Side-chain requirements of a minibinder against ribosomal RNA large subunit methyltransferase H

A protein surface that mixes aromatic rings with hydroxyl groups and charges poses a problem of balance. Covering nonpolar atoms is favorable, but polar groups that lose their water generally need new partners. The largely helical site considered here, on ribosomal RNA large subunit methyltransferase H from Bacteroidota, is such a surface. Variants of a 73-residue minibinder are ranked against it, each made from and compared with the best design so far, called the current lead. All structures and binding outcomes come from prediction, and none has been measured.

Target sequence: MQITLLATGKTHSSWIAKGTEIYVDRMRHYSKFKFIETPDAKLKQSKKDPTAVQEAEATILDKFITGVDCLILFDEKGKSMDSPAFSRYLLNLQNRGLRHVMFVIGGPYGFAPRIRSKAHDSISLGAMTFSHQMIRPFAAEQIYRAHTILKGEPYHHT

Starting binder sequence: SRLEELIDELERKGEDPTSEFIEEVFEQADAESAEPGAEDIFLSAFGRLISAASSEELQTRIWERFLEFRASQ

The two are predicted to dock like this:
């Protein structure tokens, strides 16, 4: 099963990029895992209301989410899961024989309604109050932690 | 909780967390780790802690300490 973590927009700081990369590298021990960023939405400053930003991001996302077997949003309104529950969720996806699963991190205002309607599922991991930038290394860490639980392996420090 | 009080104090001061304060936060997180809802409280506190750091170098150090903490849980 291939897993893609898709982030809406570019990563803005080096510690977030480095923190995310640690878990991307560790995840390659378990599966074909990719971290992908979409281009930043280009809007004039006078048109940067939340709905306009969501719609511009949705237009970009449409190009990336086509053809995946399962599209899952990290959304504060999604199903609440702790780490053990998320590991069981991932096991279920694997048992269904899916070839490509995509998790999506939204932009600063979350997802446009039409993106939510396209998603097969939405989940809320703990601390979804993080900024959309900080969710990136956290989501990658949670995916890695869930795989260590599934395999009964120790969480690697380095 | 005591962990939330620590973070409230940090944010009120508006200063970078010291190494001693960072260690106190993770020690308190460990002390509270068995309580219901502890993970959500900790992850919220951690997000506030790392956001209070003014430099990427300090944020990187806090993130590395978080990795150590998660490995011990």

Swapped into the starting design, the replacement of tryptophan 63 to methionine is predicted to impair binding. From the binder's fourth helix, Trp63 rests against target Trp15, Gly19, Tyr23 and Pro137, whereas the mutant cannot be placed reliably. A slender, flexible chain probably cannot fill the space occupied by the broad indole ring.

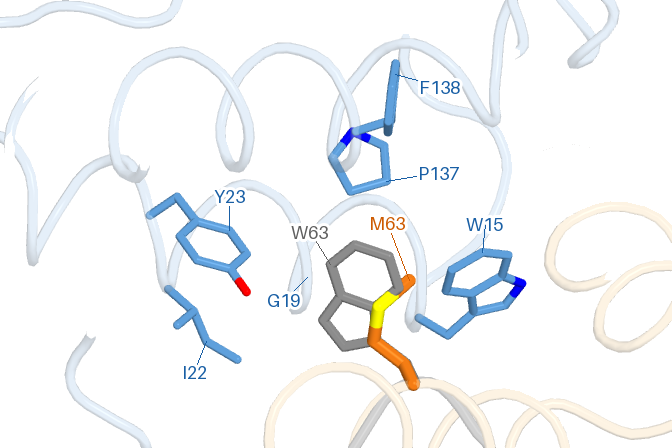
Binder tryptophan 63 (gray) to methionine (orange), overlaid on the earlier pose, with target residues (blue) including Trp15, Tyr23 and Pro137. Only one of the repeated predictions is pictured each time, with dashes for its possible hydrogen bonds; a bond that most other predictions lack is treated as absent in the text.

Against the current lead, threonine 60 to glycine likely ties on binding. Either residue at this fourth-helix position only grazes target Trp15. Binder Glu56 loses its hydrogen bonds to target Ser14 at no evident cost, and the starting design remains the lead.

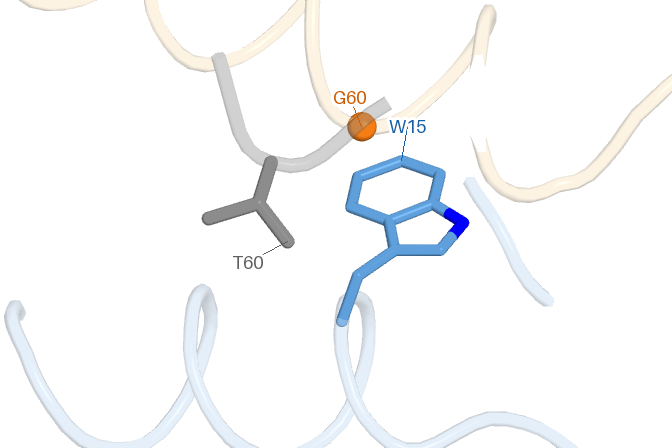
Binder threonine 60 to glycine, beside target Trp15.

The model estimates that tryptophan 63 to arginine greatly diminishes binding. The indole's packing against target Trp15, Gly19, Tyr23 and Pro137 gives way to an uncertain placement of the binder. Arginine is large, but its charge is presumably costly to bury on this mostly nonpolar patch.

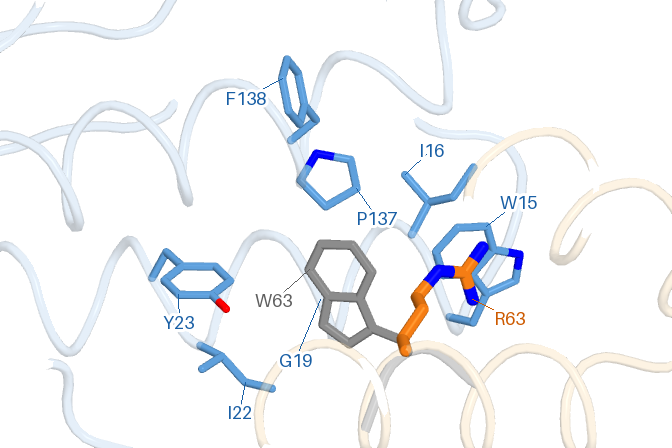
Binder tryptophan 63 to arginine, overlaid on the earlier pose near target Trp15, Tyr23 and Pro137.

The computed effect of phenylalanine 66 to alanine is unfavorable for binding. Phe66, on the binder's fourth helix, lies against target Glu141, and no dependable complex emerges for the mutant. The ring may cover the nonpolar stem of that glutamate, beyond the reach of a methyl group.

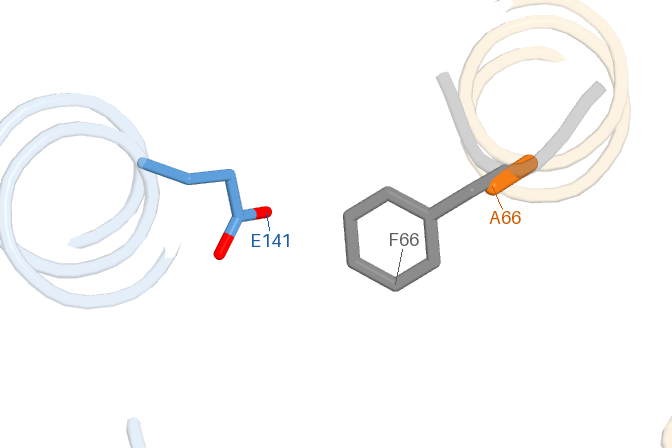
Binder phenylalanine 66 to alanine, overlaid on the earlier pose beside target Glu141.

Introduced into the binder's third helix, aspartate 40 to proline is predicted to tighten binding. Asp40 only brushes target Gly126 and Ala127, while Pro40 sits against target Asp82, and binder Glu39 gains a hydrogen bond to the backbone of target Ser83. Removing a negative charge near Asp82 is a plausible cause. This mutant becomes the current lead.

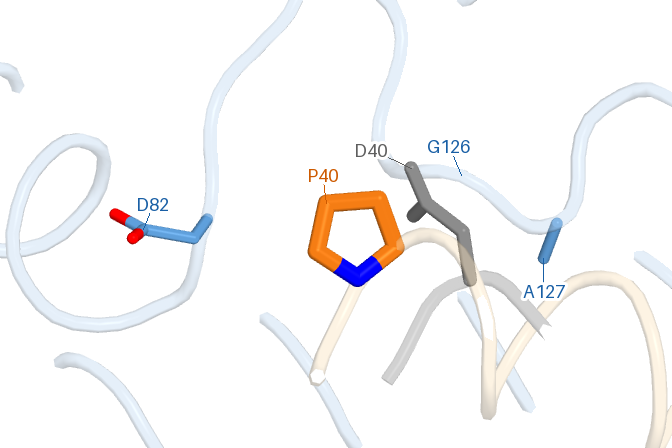
Binder aspartate 40 to proline, with target Asp82, Gly126 and Ala127.

By the model's reckoning, glutamate 56 to tryptophan gives a much weaker binder. In the lead, this fourth-helix glutamate forms hydrogen bonds with target Ser13 and Ser14 and touches target Trp15. The mutant finds no convincing bound arrangement, perhaps because the indole is bulky and cannot accept those bonds.

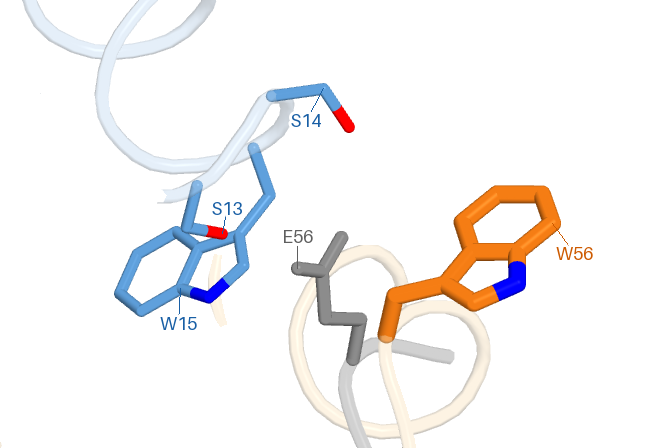
Binder glutamate 56 to tryptophan, with target Ser13, Ser14 and Trp15.

Swapped into the current lead, proline 40 to lysine leaves predicted binding about the same. Contact with target Asp82 is exchanged for a hydrogen bond to target Ser80. That such different residues perform alike suggests that the absence of aspartate matters more than the proline ring. Pro40 is retained.

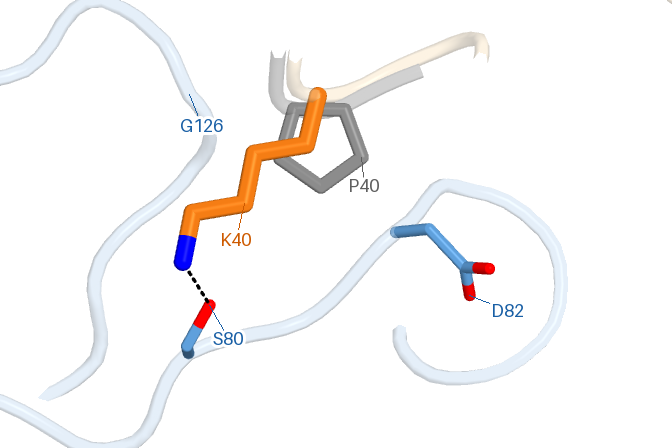
Binder proline 40 to lysine, with target Ser80, Asp82 and Gly126.

Against the current lead, serine 44 to tyrosine likely loses heavily on binding. Ser44, in the binder's third helix, shares a backbone-to-backbone hydrogen bond with target Gly126, but the mutant's position on the target is unresolved. Tyrosine has the same backbone atoms, so its ring probably prevents the close approach that this bond requires.

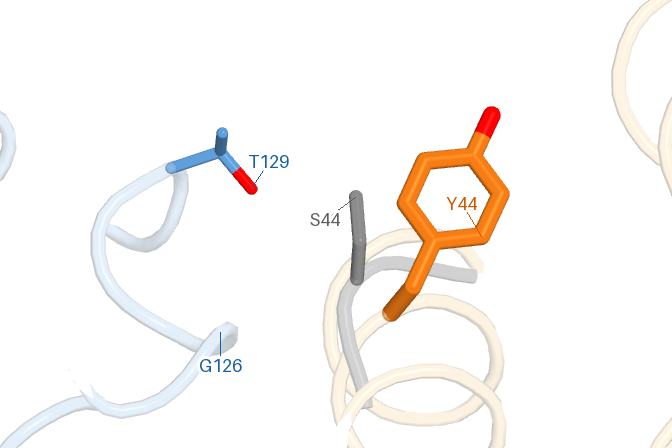
Binder serine 44 to tyrosine, overlaid on the earlier pose near target Gly126 and Thr129.

The model estimates that glutamate 56 to tyrosine diminishes binding. Tyrosine still meets target Trp15, but the hydrogen bonds to target Ser13 and Ser14 disappear. Aromatic contact seems an inadequate substitute for a carboxylate beside these serines.

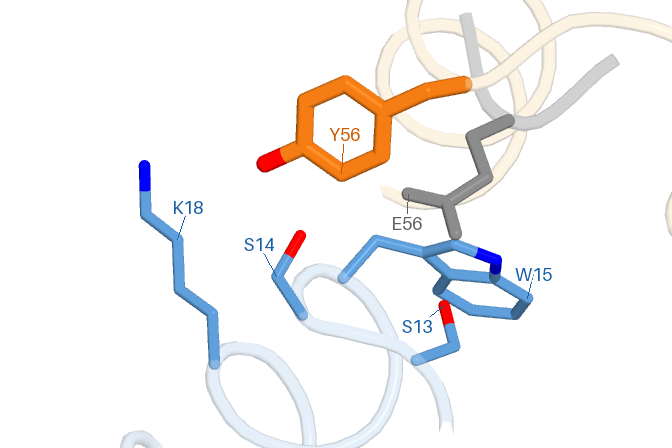
Binder glutamate 56 to tyrosine, with target Ser13, Ser14, Trp15 and Lys18.

For arginine 70 to alanine, the predicted effect on binding is strongly unfavorable. Arg70, on the binder's fourth helix, forms a salt bridge with target Glu141, makes a backbone hydrogen bond with target Arg145, and lies against both Arg145 and target Tyr155. The mutant yields no trustworthy complex. The ion pair and packing apparently outweigh any repulsion between the two arginines.

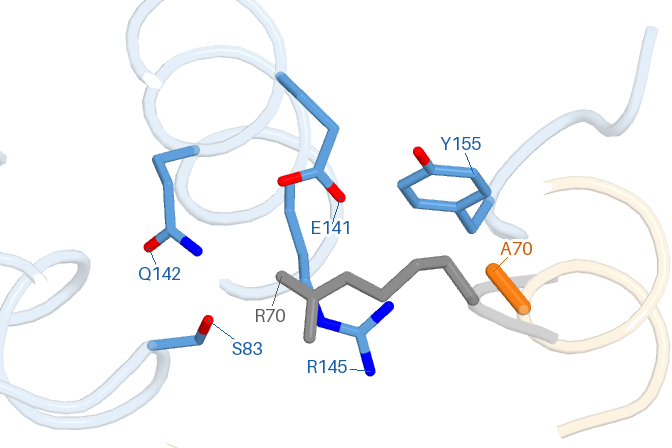
Binder arginine 70 to alanine, overlaid on the earlier pose near target Glu141, Arg145 and Tyr155.

Built into the current lead, glutamate 56 to valine is expected to loosen binding. Valine keeps the contact with target Trp15 but bonds to neither serine, and binder Phe46 shifts from target Phe138 to Phe130. All three replacements of Glu56 point to a preference for the carboxylate, although the Gly60 mutant suggests that bonding to Ser14 is not itself essential.

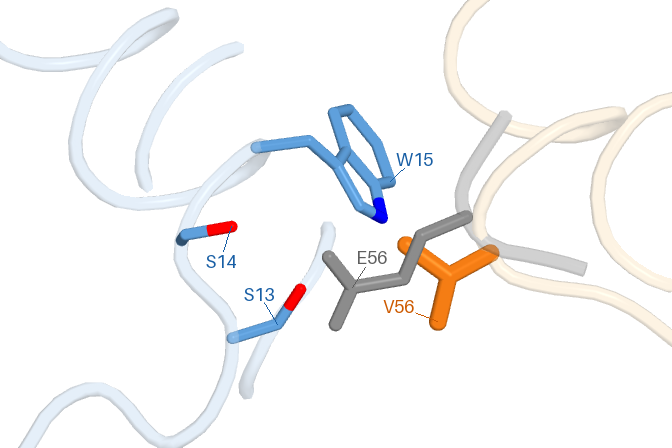
Binder glutamate 56 to valine, with target Ser13, Ser14 and Trp15.

By the model's reckoning, the glutamine 59 to leucine mutant is a weaker binder than the lead. Gln59, in the binder's fourth helix, both touches target Trp15 and forms a hydrogen bond with it. Leucine is similar in size but keeps only the packing, which implicates the lost bond.

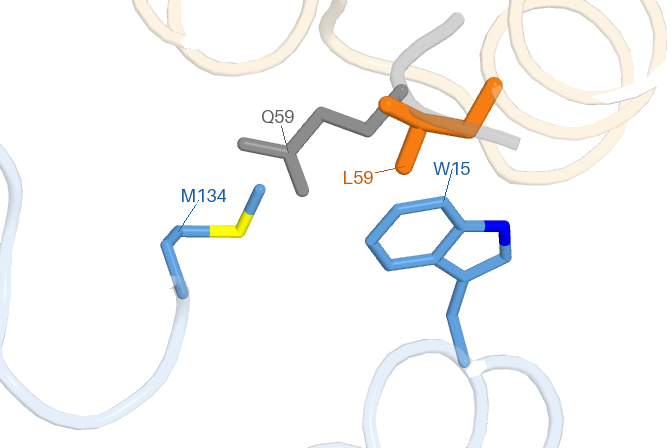
Binder glutamine 59 to leucine, with target Trp15 and Met134.

Swapped into the current lead, glutamine 59 to valine impairs modelled binding. Again, contact with target Trp15 survives without the hydrogen bond. Two differently shaped nonpolar residues thus fall short, plausibly because neither offers a partner for the indole NH.

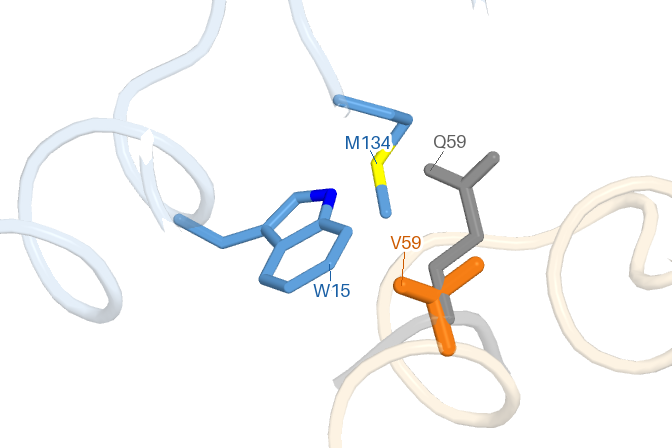
Binder glutamine 59 to valine, with target Trp15 and Met134.

Against the current lead, phenylalanine 46 to methionine likely wins on binding. Both residues reach target Phe138 from the third helix, but in the mutant binder Leu43 also meets target Gln142, and binder Ile50 gains contact with Phe138. The flexible methionine may let its neighbors settle closer. Met46 is carried forward with Pro40.

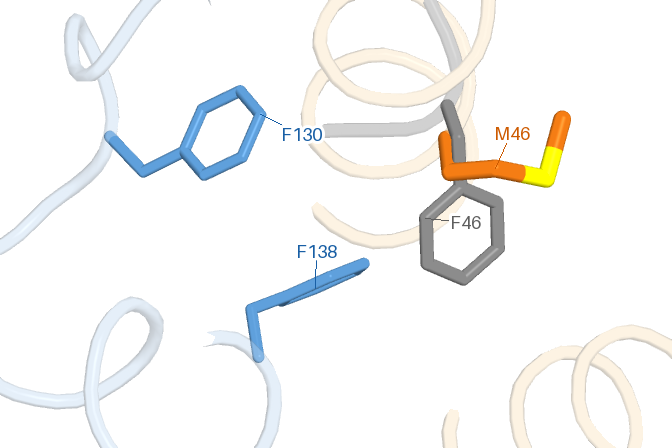
Binder phenylalanine 46 to methionine, with target Phe130 and Phe138.

The model estimates that tryptophan 63 to tyrosine reduces binding. Tyrosine retains contact with target Trp15, Gly19, Pro137 and Phe138 and adds a hydrogen bond to the Pro137 backbone, but no longer reaches target Tyr23. Meanwhile, binder Thr60 closes on Trp15 and binder Leu43 leaves Phe138. Together with the methionine and arginine mutants, this suggests that the patch favors the full breadth of an indole.

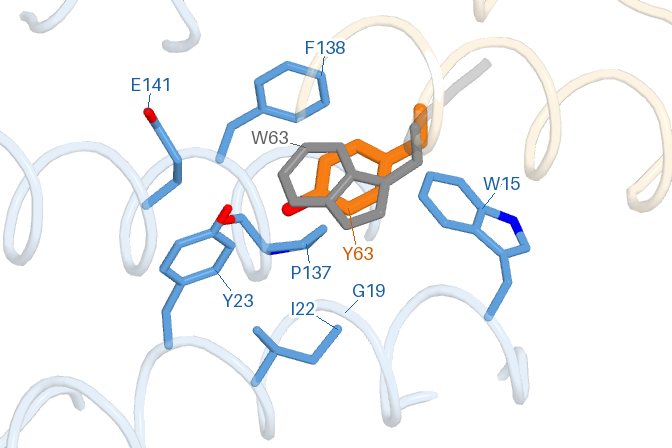
Binder tryptophan 63 to tyrosine, with target residues including Trp15, Tyr23, Pro137 and Phe138.

The computed effect of leucine 67 to methionine is strongly favorable for binding. Leu67, on the binder's fourth helix, contacts target Tyr23, whereas Met67 spans target Ile22 as well. The longer, unbranched chain probably buries more nonpolar surface. Elsewhere, binder Glu39 approaches the like charge of target Asp82 and binder Ala71 loses contact with target His157, so the contacts explain the size of the gain only partly. This mutant becomes the lead.

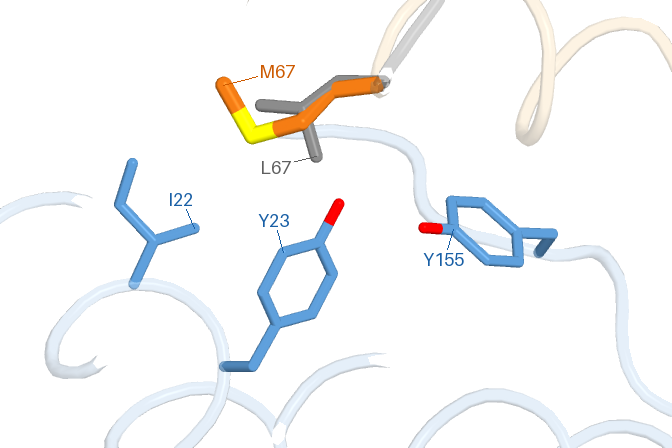
Binder leucine 67 to methionine, with target Ile22, Tyr23 and Tyr155.

The best design overall combines aspartate 40 to proline, phenylalanine 46 to methionine and leucine 67 to methionine. Its predicted binding is far better than that of the start, and its interface is modelled with confidence.

Final binder sequence: SRLEELIDELERKGEDPTSEFIEEVFEQADAESAEPGAEPIFLSAMGRLISAASSEELQTRIWERFMEFRASQ

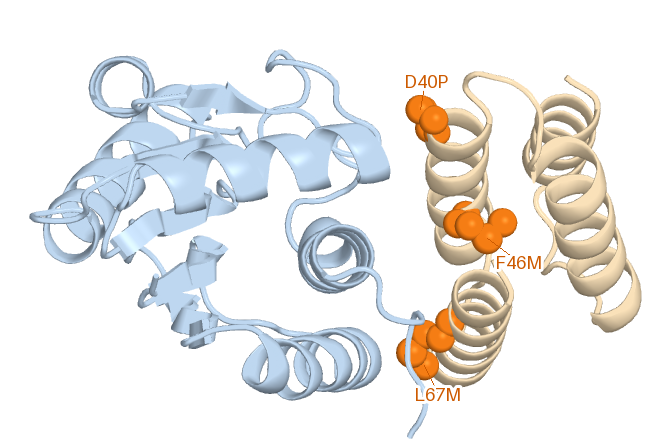
The final complex, with the target pale blue, the binder pale orange and side chains that differ from the start as orange spheres.

The predictions favor a nonpolar center supplied by the binder's third and fourth helices. Binder Trp63 covers the target patch around Trp15, Tyr23 and Pro137, and binder Phe66 lies over target Phe138 and Glu141. Flexible methionines suit position 46, against target Phe138, and position 67, against target Ile22 and Tyr23. Binder Leu43 and Ile50 add to this packing, although no mutant tests them.

Around that center, the predictions favor matched polar groups: glutamate at 56 for target Ser13, glutamine at 59 for target Trp15 and arginine at 70 for target Glu141. Position 40, near target Asp82, does better with proline or lysine than with aspartate. The predictions weigh against a bulky ring at 44, aromatic or aliphatic residues at 56, nonpolar residues at 59, smaller or charged residues at 63, and truncation at 66 or 70.